Engineer: The site on this target, a protein required for attachment to host cells, is mostly loops, with greasy side chains lying beside charged ones. How does a helical minibinder cover the grease without stranding a charge?

Target: MKPIKTWIVLADAQTVRVAVNDGPGKGVYGHHVEGLVPPEVTELSDAPGMTNAPNGPNRGGISNPDLKGQAVAGFATDIVAYLDRFFQDSAFQRLVLIAPPAMLGVLRQTLSAPLRDALLGDMPKDLTHLPLDDLPAHLEDMMVV

Starting binder, 82 residues: GFTRAELREIRDLSRAVRDLFRIVVGRSPIRLTHDQMMARYRELRRELRRIERDFEGAPKDPRVQNILYTLNVIEEKLDAMQ

Folding the sequences together gives this model.
């Protein structure tokens, strides 16, 4: 029987990892991700820049570009483009997305139609630091690992 | 897409197929004879055929396709047990 490869994407706003499953009972192993640059995080607070930014020449107005949201959306776009390239080359046939709720929402909105059609499931968790040996236990309700 | 009830049925079938896989490969405390495993396999296969027939779009849905793939792996392992 021809094996079906599933890519399990573990992402947050700053990190992406990819694990691979080659079929039921086969466990997971890492795919080496190259060429993805995480966004620079230049703002650690959501305080309005004009009222709480001592460095700015502010006069009480509030200007609130969503720099964190834009960086997350940009990173999600780069991740999806990466997945599309490998999917078009038949590197995998099924996709799982695991990311915190905000990042997961953006990733789901950004998926191409082919990737959306391959999406087996998703999980609103930050597992980017999880040892891969522990990953199968998190997938028990979604797939046989 | 699928209704809430249909999604629940797909999820329940996926869990049942996972449970049978674990029994077949010896990763479950539940022990079945080969005949019992085959009977359970046939039951789950019939459930999948019903879903593929009755739920619009089911044959192309990745969750349904994954259930089918796992059932095919189970069948291969059961055939090897002779």
């Amino acid at each position: 029987m021809k094996p079906i490869k599933t890519w399990i994407v573990l992402a947050d706003a700053q990190t992406v990892r990819v694990a691979v499953n080659d079929g039921p009972g086969k466990g997971v192993y890492g795919h080496h991700v190259e060429g993805l640059v995480p966004p620079e995080v230049t703002e650690l607070s959501d305080a309005p820049g004009m009222t709480n930014a001592p460095n700015g020449p502010n006069r009480g107005g509030i200007s609130n570009p969503d720099l964190k949201g834009q960086a997350v959306a940009g990173f999600a776009t780069d991740i999806v483009a990466y997945l599309d390239r490998f999917f078009q080359d038949s590197a995998f046939q099924r996709l799982v997305l695991i990311a915190p709720p905000a990042m997961l929402g953006v990733l789901r909105q950004t998926l191409s139609a082919p990737l959306r059609d391959a999406l087996l499931g998703d999980m609103p968790k930050d597992l980017t630091h999880l040892p891969l040996d522990d990953l199968p236990a998190h997938l028990e309700d979604m797939m046989v690992v | 897409g699928f209704t809430r009830a249909e999604l629940r049925e797909i999820r329940d079938l996926s869990r049942a197929v996972r449970d049978l896989f674990r029994i077949v490969v010896g990763r479950s405390p539940i022990r079945l004879t080969h005949d019992q495993m085959m009977a359970r396999y046939r039951e789950l296969r019939r459930e999948l055929r019903r879903i593929e027939r009755d739920f619009e779009g089911a044959p192309k849905d990745p969750r349904v396709q994954n259930i089918l793939y796992t059932l095919n792996v189970i069948e291969e392992k059961l055939d090897a047990m002779q």

Analyst: It starts by presenting helices 1 and 3 to the site. All structures and binding effects here are computed predictions, not laboratory measurements.

Engineer: What does T70I, in helix 3, do to the interaction?

Analyst: Nothing notable is predicted. Thr70 grazes the target's Pro24 and Val144, and isoleucine grazes only Val144, so the greasier side chain finds little to cover. Although binder Pro62 gains contact with target Arg94, the starting sequence remains the working design.

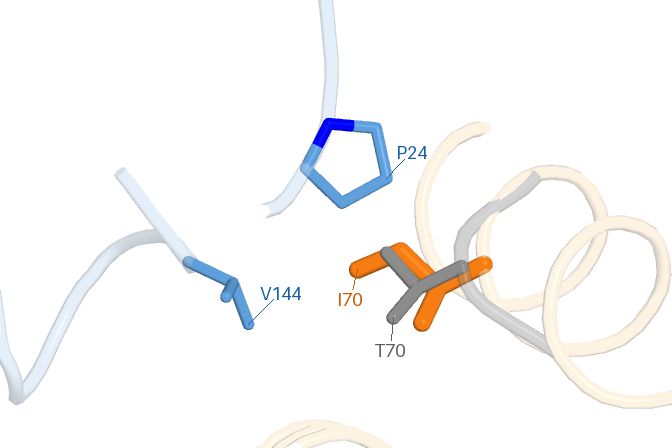
T70I near target Pro24 and Val144, with the old side chain gray, the new one orange and target residues blue. Only one of the repeated predictions is pictured each time, with dashes for its possible hydrogen bonds; a bond that most other predictions lack is treated as absent in the text.

Engineer: Does A16E, in helix 1, bind more tightly or more loosely?

Analyst: More tightly, by prediction. Neither alanine nor glutamate keeps contact with the target, so the contacts don't explain it. Glu16 joins the working design.

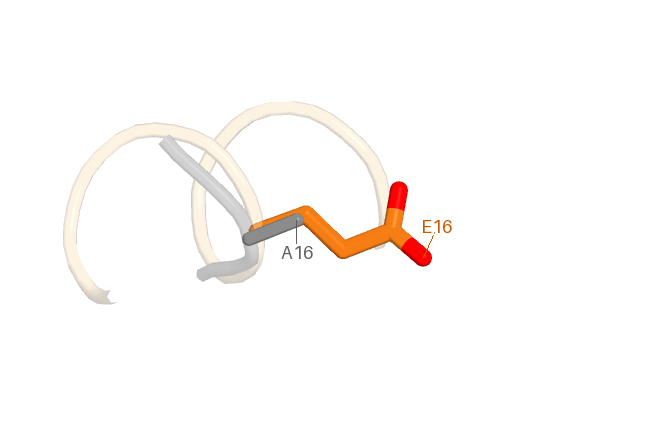
A16E, with no target residue close enough to draw.

Engineer: With Glu16 in place, is T70I worth synthesizing?

Analyst: No, it is predicted to bind worse. A light touch on target Pro24 gives way to one on Val144, and binder Gln65 loses contact with target Arg94. The same change can evidently fare differently in a different background. Thr70 stays.

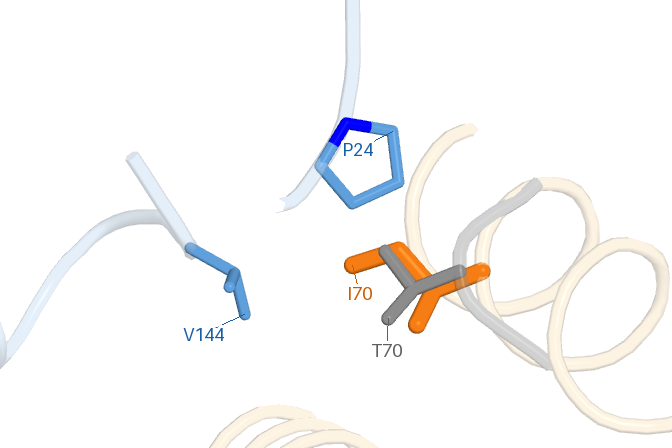
T70I beside target Pro24 and Val144.

Engineer: What does R63A, in helix 3, do?

Analyst: It loosens the modelled interaction. Arg63 rests against target Leu120, which alanine scarcely reaches. Arginine's long hydrocarbon stem probably serves as cover for the leucine, so it stays.

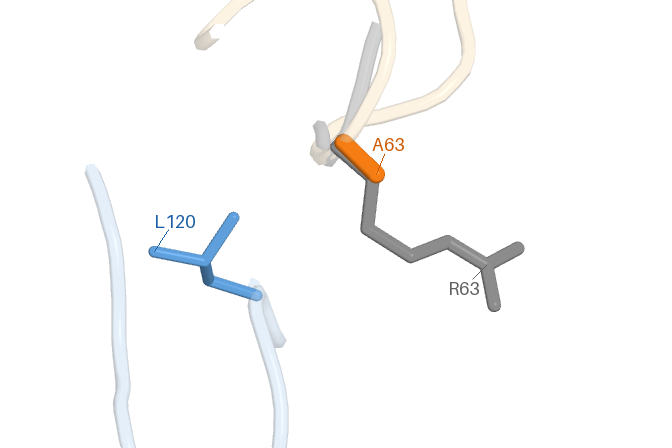
R63A beside target Leu120.

Engineer: Is V73H, on the same helix, tighter or looser?

Analyst: Neither, in the prediction. Both side chains lie against the target's Met1 and Pro24, so this spot seems to tolerate a more polar ring without rewarding it. Val73 remains.

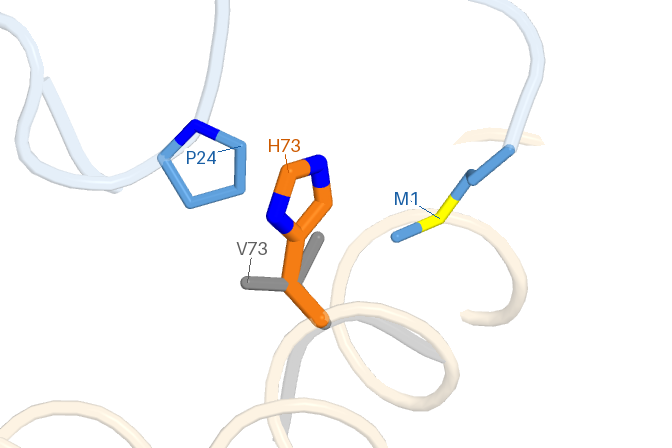
V73H with target Met1 and Pro24.

Engineer: Would F21V, in helix 1, be worth making?

Analyst: No, predicted binding is far worse. Phe21 spans the target's Pro24, Gly25 and Val144, and valine misses Gly25. Glycine leaves backbone exposed, which a flat ring can plausibly cover. Binder Arg22 and Arg27 pick up contacts at the target's tail, but Pro62 and Arg63 lose theirs with target Ala118 and Leu120. Phe21 stays.

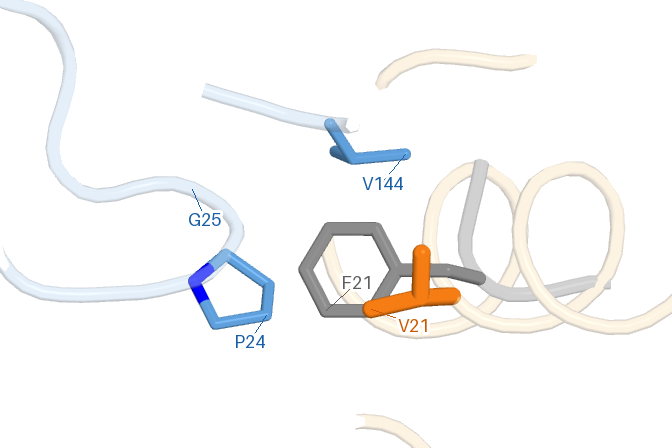
F21V with target Pro24, Gly25 and Val144.

Engineer: What do S14D, Y69F and E76S do together?

Analyst: They greatly loosen the predicted interaction, and the mutant has no reliable placement on the target. In the working design, Ser14 in helix 1 brushes target Met142, and Glu76 in helix 3 brushes Met1. Tyr69 lies against the target's Met1, Pro3, Ile4 and Pro24 and hydrogen-bonds to the Ile4 backbone. Phenylalanine lacks the hydroxyl for that bond, but no single change can be blamed. All are dropped.

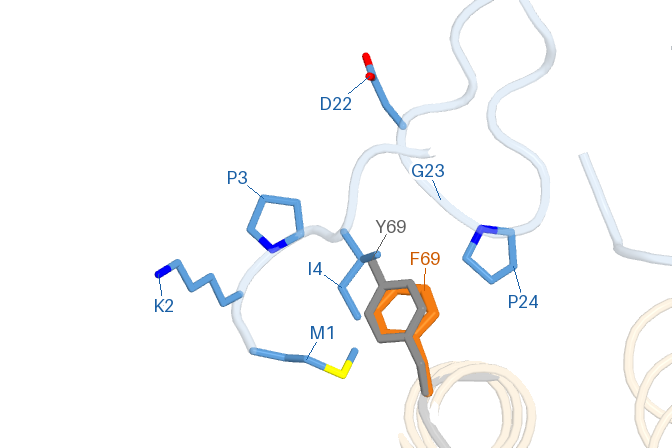
Y69F, laid onto the earlier design's pose, with target Met1 through Ile4 and Asp22 through Pro24.

Engineer: Is F21Y tighter or looser?

Analyst: Far looser, as computed. Like valine, tyrosine keeps target Pro24 and Val144 but loses Gly25. A ring alone is apparently not enough, and the hydroxyl may spoil a close, nonpolar fit. Phe21 is retained.

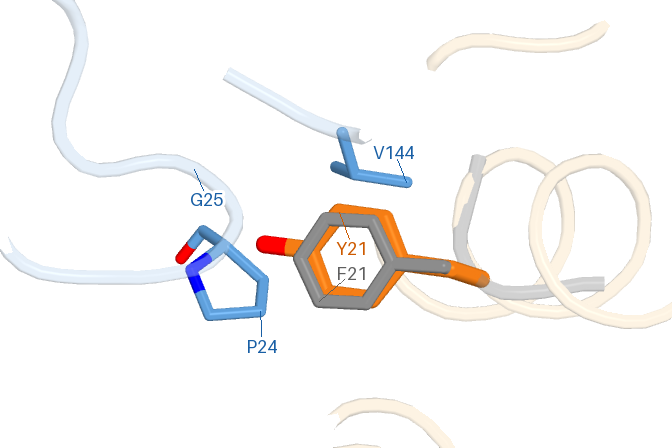
F21Y with target Pro24, Gly25 and Val144.

Engineer: Is T70D worth synthesizing?

Analyst: No, it is expected to bind far worse, with no trustworthy pose. Thr70 only skims target Pro24, but a carboxylate in that nonpolar neighborhood might lose its water without finding a partner. The change is discarded.

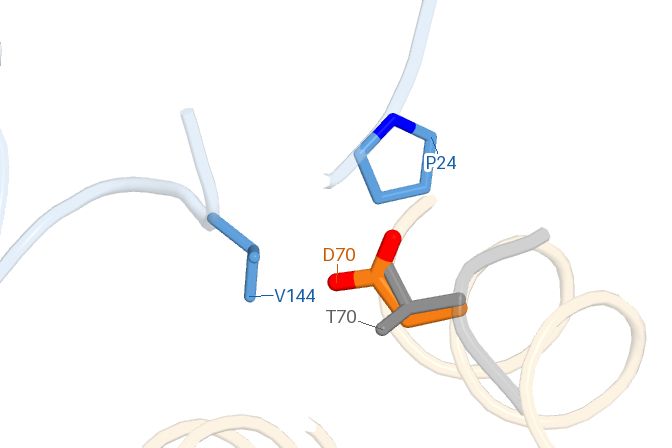
T70D near target Pro24 and Val144.

Engineer: What happens with R27K, R49E and P62V combined?

Analyst: The predicted interaction tightens. In a binder loop, Arg27 grazes target Gly25 and Val145, whereas lysine makes no lasting contact. Position 49, in helix 2, has none either way. In helix 3, Pro62 meets target Asp117, Ala118 and Leu119, while valine meets Arg94 and Ala118. Binder Arg63 loses its packing against Leu120, and Gln65 lets go of Arg94. This mutant can't apportion the credit, and all three changes enter the working design.

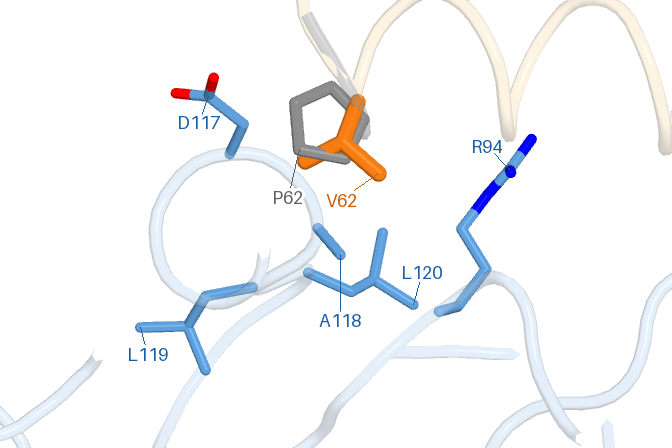
P62V with target Arg94 and Asp117 through Leu120.

Engineer: Does R63F bind more tightly or more loosely than that?

Analyst: About equally, by prediction. Arg63 now only brushes target Leu120, while phenylalanine settles against Leu120 and Met142. Meanwhile, binder Arg18 gains a salt bridge to target Asp141 but loses its hydrogen bond to that residue's backbone and its packing against Asp141 and Met142. Gains and losses may cancel. Arg63 stays.

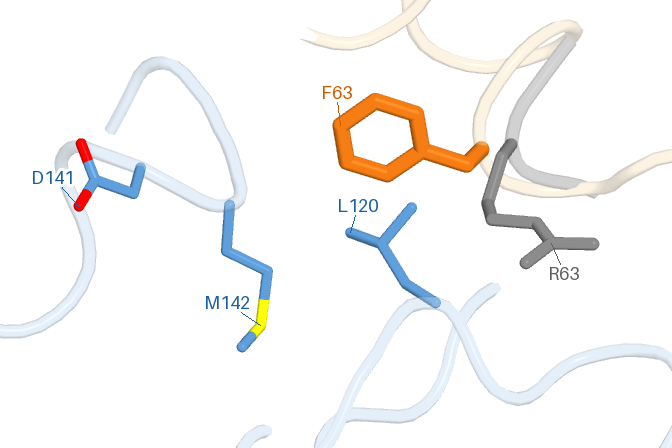
R63F with target Leu120, Asp141 and Met142.

Engineer: Is T70E worth making?

Analyst: No, computed binding is far worse, and the pose is uncertain. Glutamate fares like aspartate despite its longer reach, which suggests that negative charge is unwelcome where Thr70 approaches target Pro24. Threonine remains.

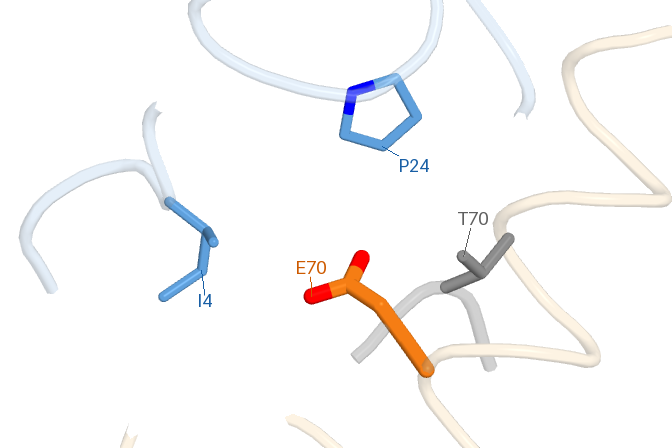
T70E near target Ile4 and Pro24.

Engineer: What does R18H, in helix 1, do?

Analyst: It loosens the modelled interaction greatly. Arg18 hydrogen-bonds to the backbone of target Glu140 and Asp141 and lies along Asp141 through Val144. Histidine keeps the Glu140 bond and contact with Met142 through Val144 but loses Asp141, although binder Arg63 regains Leu120. Shorter and mostly neutral, histidine probably suits this acidic stretch poorly. Arg18 stays.

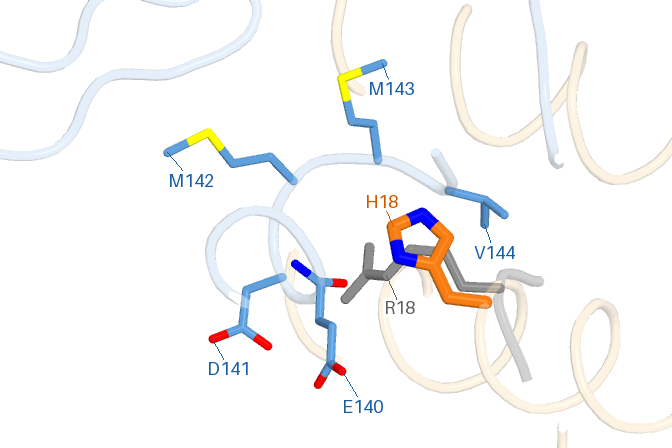
R18H with target Glu140 through Val144.

Engineer: Is V62P, which restores the proline, tighter or looser?

Analyst: Looser, in the prediction. Proline returns to target Asp117, Ala118 and Leu119 and gives up Arg94. Binder Arg63 regains Leu120 and Gln65 hydrogen-bonds to Arg94, so more contacts need not mean a better design. This isolates position 62 and suggests that valine contributed to the earlier gain, perhaps by fitting against Arg94. Val62 is kept.

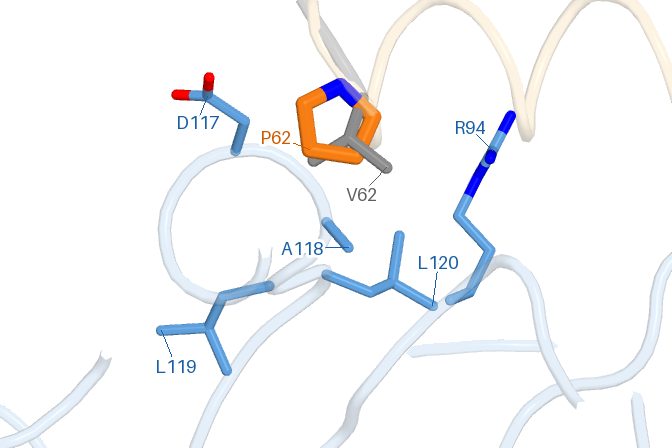
V62P with target Arg94 and Asp117 through Leu120.

Engineer: Is a mutant with F21H, V62Y and R63A worth synthesizing?

Analyst: No, it is predicted to bind far worse, and no dependable pose emerges. It puts a polar ring where Phe21 covers target Pro24, Gly25 and Val144, adds bulk where Val62 meets Arg94 and Ala118, and shortens the side chain near Leu120. Earlier mutants cast suspicion on positions 21 and 63, but the effects can't be separated. None is kept.

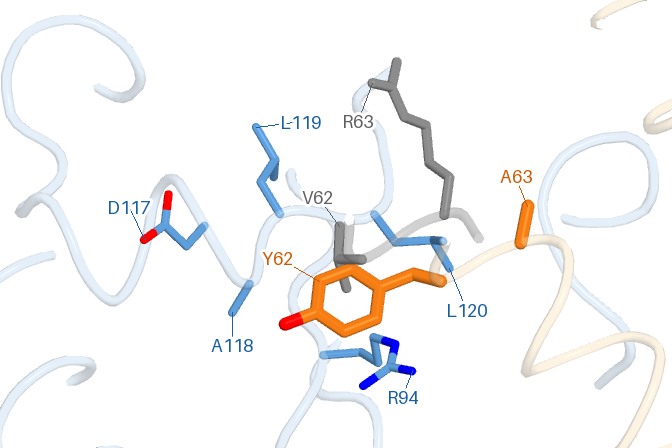
V62Y and R63A with target Arg94 and Asp117 through Leu120.

Engineer: What does S14F do to the interaction?

Analyst: It tightens it, as computed. Ser14 only grazes target Met142, whereas phenylalanine lies along Asp141, Met142, Met143 and Val144, plausibly covering nonpolar surface that serine leaves open. Binder Arg18 gives up its backbone hydrogen bond to Asp141 and its packing against Asp141 and Met142. However, it and binder Arg15 form salt bridges with Asp141, and binder Arg22 forms one with Glu140. Phe14 joins the working design.

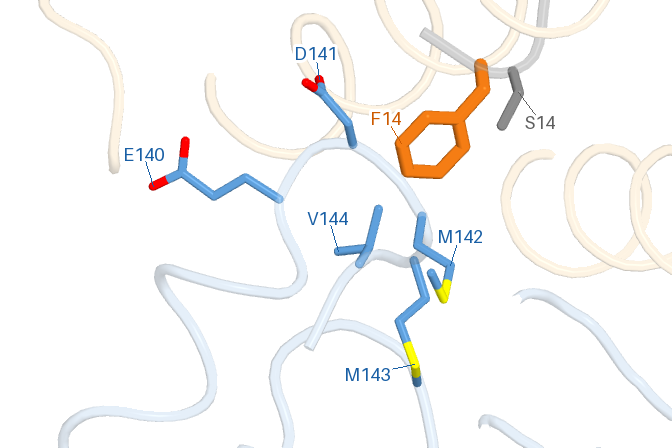
S14F with target Glu140 through Val144.

Engineer: Which design is best overall?

Analyst: That one, carrying S14F, A16E, R27K, R49E and P62V. It is predicted to bind far better than the start, with a confidently modelled interface.

Final binder: GFTRAELREIRDLFREVRDLFRIVVGKSPIRLTHDQMMARYRELRRELERIERDFEGAPKDVRVQNILYTLNVIEEKLDAMQ

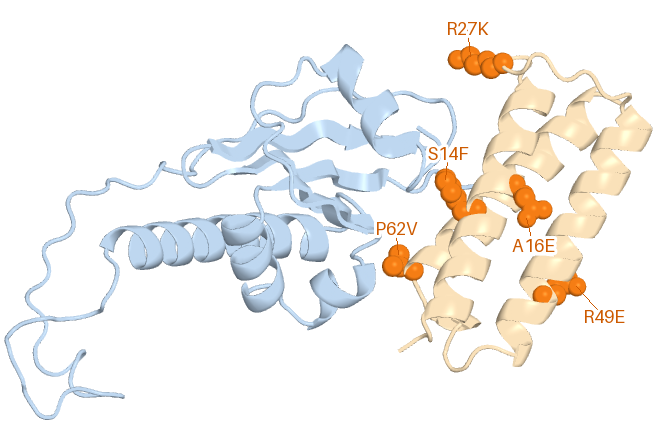
The final complex, with the target pale blue, the binder pale orange and side chains that differ from the start as orange spheres.

Engineer: So what does this target want from a binder?

Analyst: On helix 1, the predictions favor nonpolar rings flanked by positive charge. Phe14 covers the target's Asp141 through Val144, and Phe21 covers Pro24, Gly25 and Val144. Arg18 reaches both the Glu140 backbone and the Asp141 side chain, with Arg15 and Arg22 also pairing with those acids.

On helix 3, they favor valine over proline at 62, against target Arg94 and Ala118, and a small, uncharged threonine at 70. Binder Asn66 covers target Leu120, while Tyr69, Asn72, Val73 and Glu76 gather around Met1. Tyr69 also hydrogen-bonds to the Ile4 backbone, though its role is never tested alone. Positions 63 and 73 allow some variation, and Glu16 is favored for reasons the contacts leave open.

The predictions argue against acids at 70, valine or tyrosine at 21, histidine at 18 and alanine at 63.